A glutamate projects from a helix among leucines and an isoleucine, placing a negative charge in a largely nonpolar patch. This site belongs to the target, the 16S rRNA (guanine(966)-N(2))-methyltransferase RsmD of a Paracoccaceae bacterium. All structures here, and the binding outcomes drawn from them, are computed rather than measured.

Target sequence: MRISAGKFKGLKLHTPNPQKDKKTLRPTSGRIRESMFDILIHGPLGNLIVDSSVLDLFAGTGALGMEALSRGAKSATFIEKNKYNLSLLEINLSKAQAIDNSTVWHADATRLPPNKGHSHDLVFLDPPYRENLIEDGILSALNGGWLANECVLVIESGAPVPSSSHWSEQFARRYGTTYITLGVIEHH

Starting minibinder, 63 residues: MELEPVPIPDSDEPGQIHAYRDGNNAYFVRPHPEDPNKLIVTHYEFDEEKQELKLIEILEIKQ

The two are predicted to dock like this:
Amino acid sequence: MRISAGKFKGLKLHTPNPQKDKKTLRPTSGRIRESMFDILIHGPLGNLIVDSSVLDLFAGTGALGMEALSRGAKSATFIEKNKYNLSLLEINLSKAQAIDNSTVWHADATRLPPNKGHSHDLVFLDPPYRENLIEDGILSALNGGWLANECVLVIESGAPVPSSSHWSEQFARRYGTTYITLGVIEHH
Amino acid sequence: MELEPVPIPDSDEPGQIHAYRDGNNAYFVRPHPEDPNKLIVTHYEFDEEKQELKLIEILEIKQ
């Protein structure tokens, strides 16, 4: 897997052994990632990447958050529960020399502690197979103070994302068996 | 500050991993899984000419 554009263009990311991490990590395909960033940069909400504070809630190896940094995001916070994926993330951040703009958490995205740092204006949600993690992750980040006012959610899923009172859908598009959904957080 | 080589930690301890860089050296600092007065430091070195990353060592330090 390679970063597709920006200051890290062509950087090869270390990825998990497919036999060993098959159920815990599903890397976004290169085509899906390219389409996602086309929407985020050129889509109906304007360029959401440049100068953004990114939160990668189900970071895995960091592919989404690192692509955002490469394309001009100001900073990225990476949340990852799995220790093996954290080791790959550390390797990838080191190779990109992206550490100065990055914060790493070994944490469960559905049970985040209160945020004592800056809030985030762009959030990636690419959880593994279990669809109930999307809403749980959003609520966790919202309740923990991780999300800025009008934070944009970028959701990758295998099915349409159910409606929620905590965010409003702005855009949804299907790419084969994958859906990309953009939402805006609703603070109550 | 005393640095002691340790094996790679096999722990589920959650928390923030503090990272910093000094030139081509990267350091990731996390809480020790068994001792709250200690930290684990993972040190990587990046060779820009070869585009290779090397794990140098994993160390234990006191807070």

Target residues are always marked as such; all others are the binder's. Initially, G15 and I17 pair backbone to backbone with target H106 and V104, while F28, R30, Y44, F46 and L53 meet the target helix. Each variant is made from the best design so far, called the parent sequence.

## Variant 1: I17L+F28Y

Which binds more tightly, the I17L+F28Y variant or the parent sequence? The parent sequence is predicted to. There, I17 rests against target L86 and V104, and F28 against target E90 and I99. The variant cannot be placed reliably. Altered branching or the added hydroxyl may spoil the fit, but their effects cannot be separated.

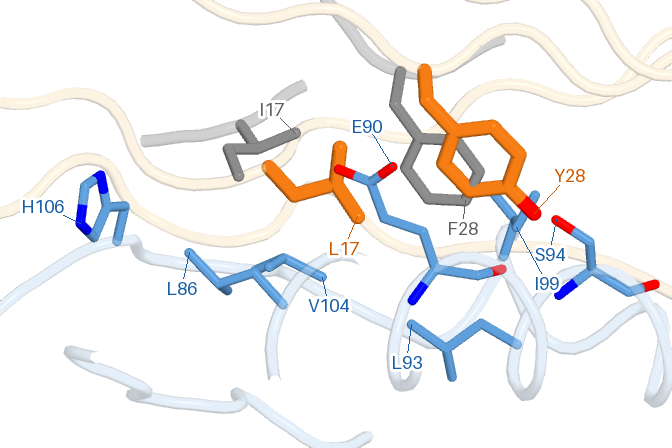
I17L+F28Y laid onto the parent's pose, with old side chains gray, new ones orange and target residues, including L86, E90, I99 and V104, blue. These views use one predicted model apiece and draw its polar contacts as dashes; the text follows the consensus of the predictions, so the two can differ.

## Variant 2: E48A

Does E48A damage binding? It doesn't; predicted binding improves greatly. Neither side chain at this loop position keeps contact with the target, so local contacts don't explain the gain. Elsewhere, E2 gains a salt bridge to target K12, while L3 gains a backbone hydrogen bond to target H14 and packing against target I91. E48A is carried forward.

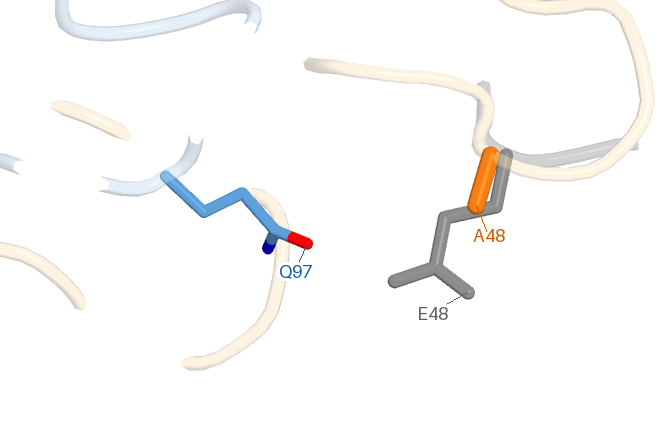
E48A, shown with target Q97.

## Variant 3: A19N

After A19N, how well does the binder bind? Much less well, by prediction. A19, on the first strand, lies against target I99, and with asparagine no dependable binding arrangement emerges. A larger, polar side chain probably fits poorly against this hydrocarbon surface.

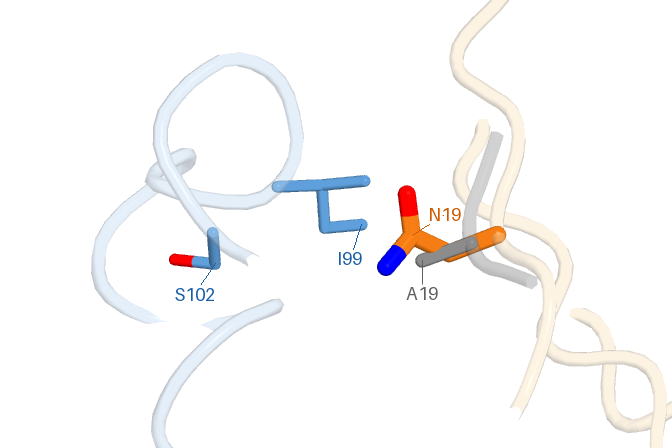
A19N, shown with target I99 and S102.

## Variant 4: L3I+P14E

Would L3I+P14E be a gain or a loss for binding? A predicted loss. Position 3 keeps its backbone hydrogen bond but shifts its packing from target I91 to target H14. Position 14 leaves target A107 and P113 for target H106. New polar contacts form with target K83, while those to target K12 and S87 disappear. Neither edit can be blamed alone.

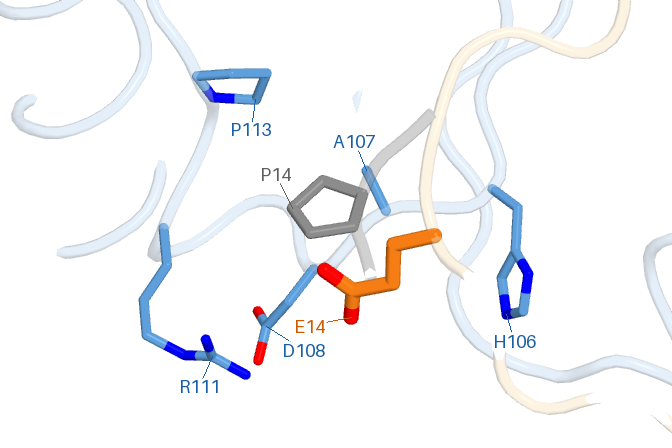
P14E, shown with target H106, A107, R111 and P113.

## Variant 5: D12F

Does D12F give the target a stronger partner? No, a far weaker one is predicted. D12 forms a salt bridge with target K83, whereas phenylalanine finds no lasting contact. E13 picks up target W105 and K116, but E2 and L3 lose their holds. The charge pair may help position this loop.

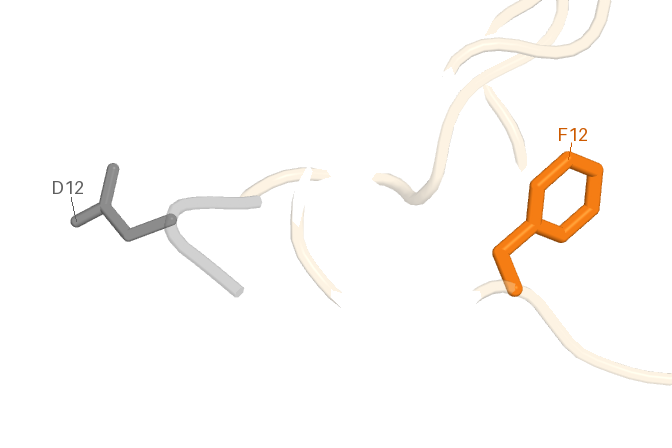
D12F, with the old binder laid onto the new pose and no target residue near enough to draw.

## Variant 6: P14E+G15I

Between the P14E+G15I variant and the parent sequence, which binds more tightly? The variant is predicted to. E14 retains proline's packing against target A107 and P113, and I15 retains the backbone pairing with target H106. I8 gains contacts with target K83, L86 and S87, although E2, I17 and Y44 each give up a contact.

Isoleucine favors an extended backbone and may steady the pairing better than flexible glycine, though G15I is not tested alone. Both edits are carried forward.

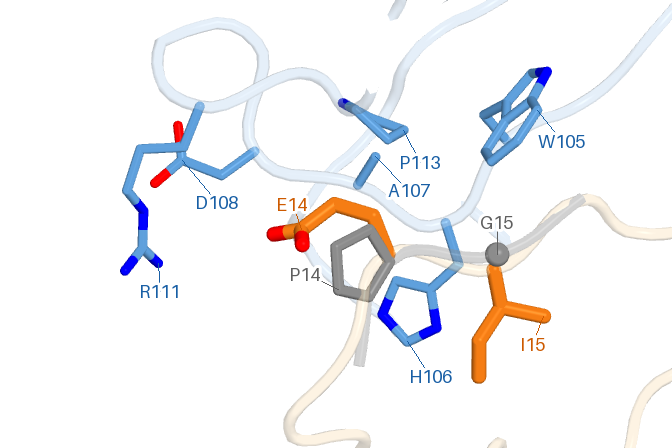
P14E+G15I, shown with target W105, H106, A107, R111 and P113.

## Variant 7: V6Y+Q16L

Does V6Y+Q16L harm binding? It does; predicted binding suffers badly. In the parent sequence, the V6 backbone hydrogen-bonds to target S87, and Q16 lies across target T103 and W105. The variant's placement is uncertain. Tyrosine may crowd the loop, or leucine may suit the target strand less well than glutamine.

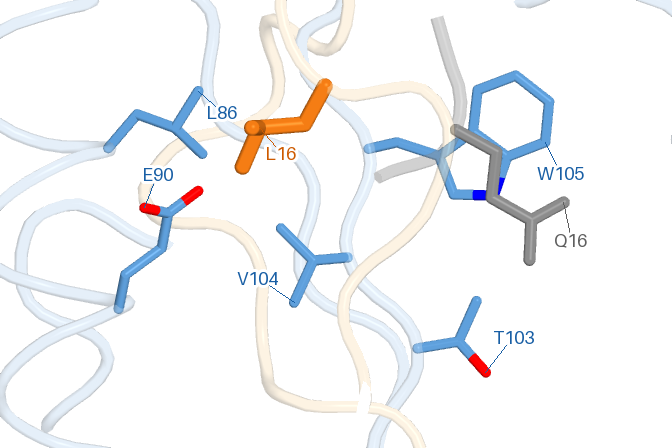
Q16L laid onto the parent's pose, with target T103, V104 and W105.

## Variant 8: A19N

How well does the current parent sequence bind after A19N? It is expected to bind much less well. A19 now only grazes target I99, yet asparagine again leaves the binder without a reliable placement. Even a lightly touching alanine may occupy a space too tight or too nonpolar for an amide.

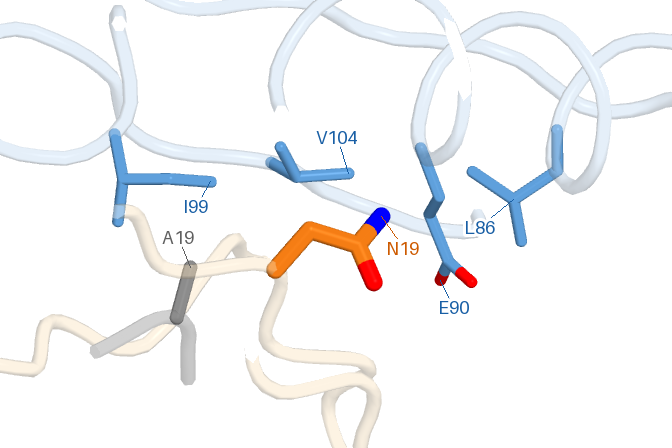
A19N laid onto the parent's pose, with target L86, E90, I99 and V104.

## Variant 9: L3I+A26S

Is L3I+A26S a gain or a loss? A gain in predicted binding. I3 keeps leucine's contact with target I91 and adds packing and a backbone hydrogen bond to target H14. On the second strand, A26 simply touches target S94, whereas serine hydrogen-bonds to it with little added bulk. I15 also settles against target H106.

Both edits are carried forward, though neither earns sole credit. L3I also appears in the weaker variant 4, so its value may depend on context.

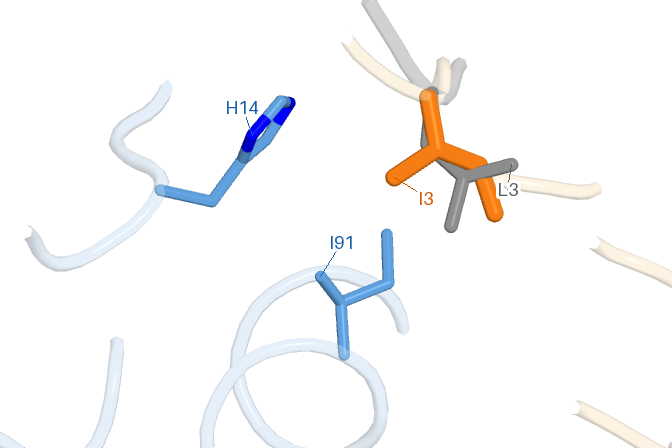
L3I, shown with target H14 and I91.

## Variant 10: R30M

Would R30M make a stronger partner for the target? No, a much weaker one in the model. R30 forms a salt bridge with target E90; methionine, long but neutral, holds no steady contact. The I3 hydrogen bond to target H14 also goes, as does a salt bridge that the parent's E14 makes with target R111. Pairing with target E90 may help align the wider interface.

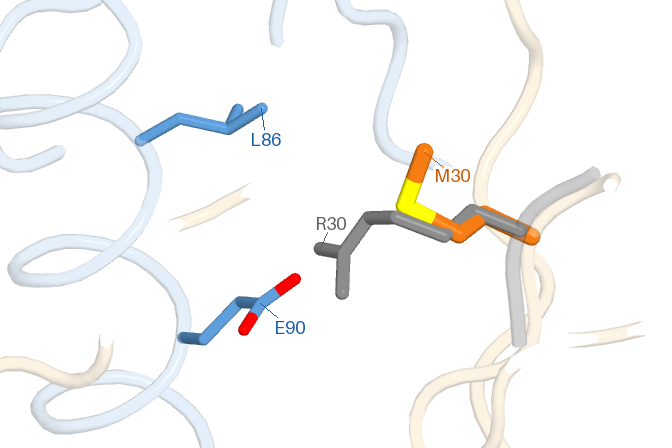
R30M, shown with target L86 and E90.

## Variant 11: P5H+I8Q

Which holds the target more tightly, P5H+I8Q or the parent sequence? The parent sequence, by a wide predicted margin. P5 sits against target L88, whereas histidine merely brushes target K20. Q8 keeps isoleucine's contacts with target K83 and L86 and hydrogen-bonds to target S87 and E90, but I3, D10 and E14 lose contacts. The new hydrogen bonds apparently cannot repay these losses.

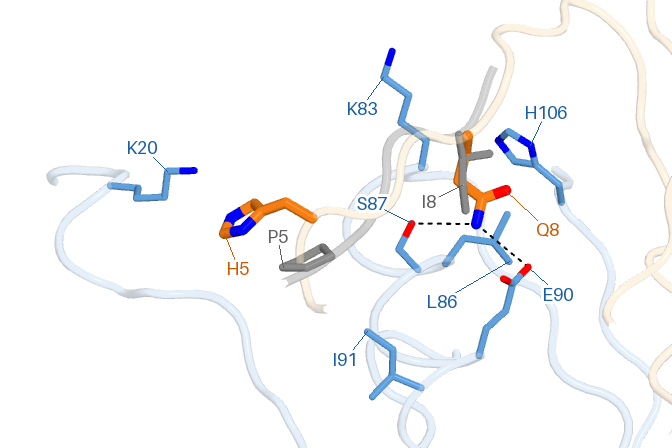
P5H+I8Q, shown with target K20, K83, L86, S87 and E90.

## Variant 12: F46D

Does F46D damage binding? It does; modelled binding drops sharply. F46, on the third strand, leans on target K95, while aspartate only skims target K95 and Q97. Contacts from I3, E14 and I15 also vanish. Despite the opposite charges, no salt bridge forms, suggesting that the lysine's hydrocarbon stem is the useful surface here.

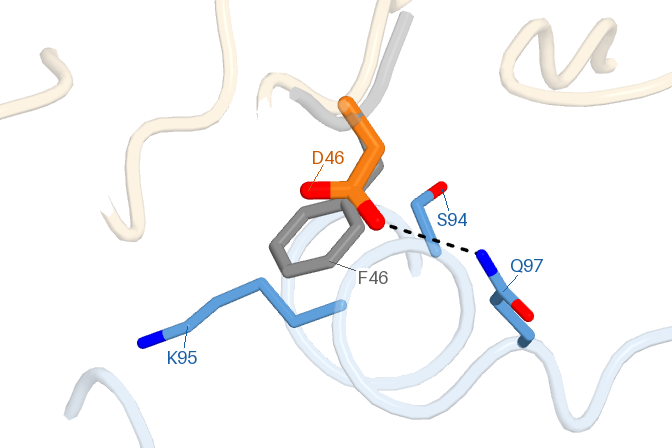
F46D, shown with target S94, K95 and Q97.

## Variant 13: E2I+G23P

After E2I+G23P, how well does the binder bind? Far less well, according to the prediction. E2 forms a salt bridge with target K12 and a hydrogen bond with target H14, and the G23 backbone hydrogen-bonds to target Q97. The variant yields no trustworthy complex. Isoleucine cannot replace those polar side-chain contacts, and proline may distort the loop; either could be responsible.

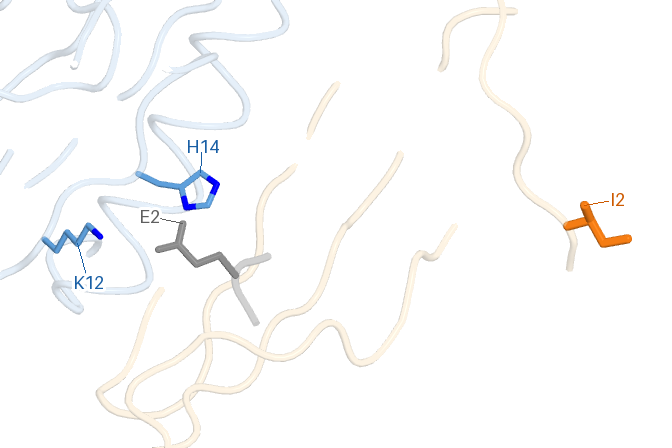
E2I laid onto the parent's pose, with target K12 and H14.

## Variant 14: R30K+Y44Q

Would R30K+Y44Q bring a gain or a loss? A large predicted loss. The parent sequence pairs R30 with target E90 and sets Y44 against target I91, while the variant has no convincing docked position. Lysine keeps the charge but lacks arginine's forked hydrogen-bonding group, and glutamine removes an aromatic surface. Keeping the positive charge is evidently not enough in this combination.

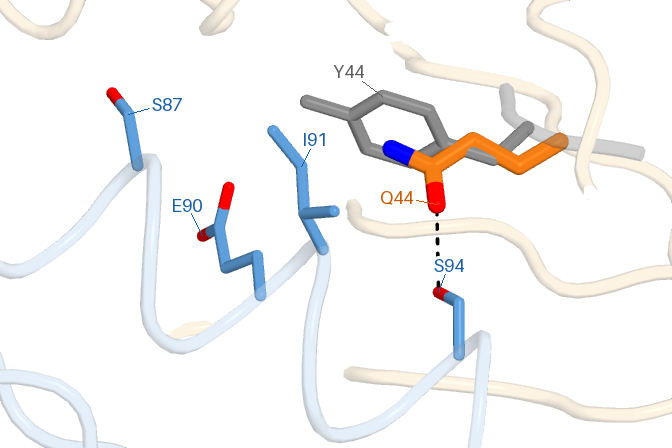
Y44Q, shown with target S87, E90, I91 and S94.

## Variant 15: I8F

Does I8F offer the target a stronger partner? No, it is computed to be far weaker. I8 nestles against target K83, L86 and S87, but F8 makes only a backbone hydrogen bond to target K83. I15 and I17 lose their packing against target H106, and I3 its hydrogen bond to target H14. Both side chains are hydrophobic, so shape is the likelier cause.

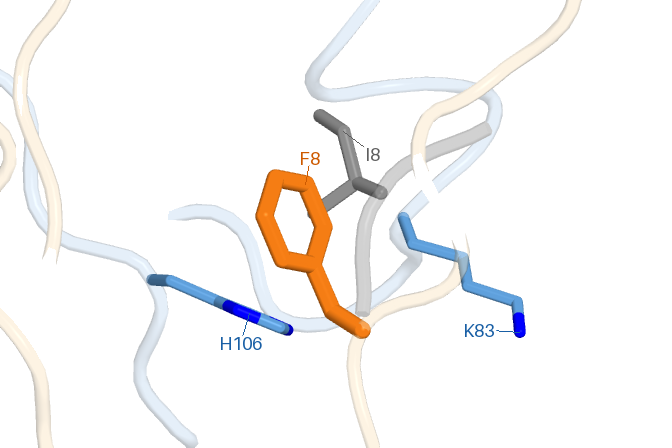
I8F, with the old binder laid onto the new pose beside target K83 and H106.

## What the target wants

The best design is variant 9, which carries L3I+P14E+G15I+A26S+E48A and is predicted to bind far better than the start, with a confidently modelled interface.

Final sequence: MEIEPVPIPDSDEEIQIHAYRDGNNSYFVRPHPEDPNKLIVTHYEFDAEKQELKLIEILEIKQ

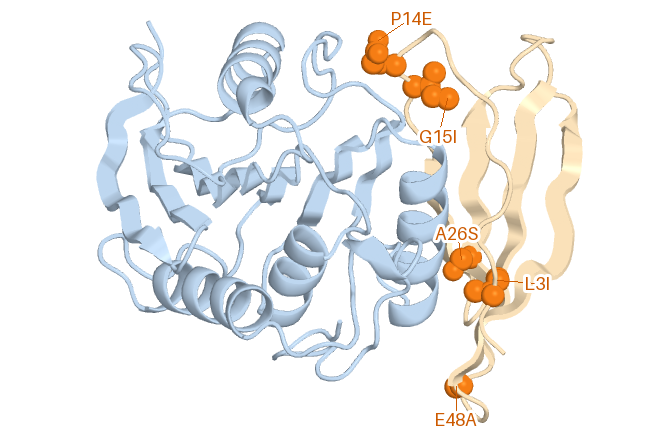
The final complex, with the target pale blue, the binder pale orange and side chains that differ from the start as orange spheres.

The predictions favor backbone pairing from positions 15 and 17 to target H106 and V104, with isoleucine at both. Along the target helix, they favor a branched aliphatic side chain at 8, aromatic rings at 28, 44 and 46, and nonpolar support from I3, P5 and L53. Position 19 does best kept small beside target I99.

The favored polar contacts join R30 to target E90, S26 to target S94, E2 to target K12 and E14 to target R111, with aspartates retained at 10 and 12. Alanine is preferred over glutamate at 48, for unclear reasons.

The predictions most clearly disfavor asparagine at 19, phenylalanine at 8 or 12, methionine at 30 and aspartate at 46. Apart from these and position 48, the preferences rest on paired edits or contacts alone and are less certain.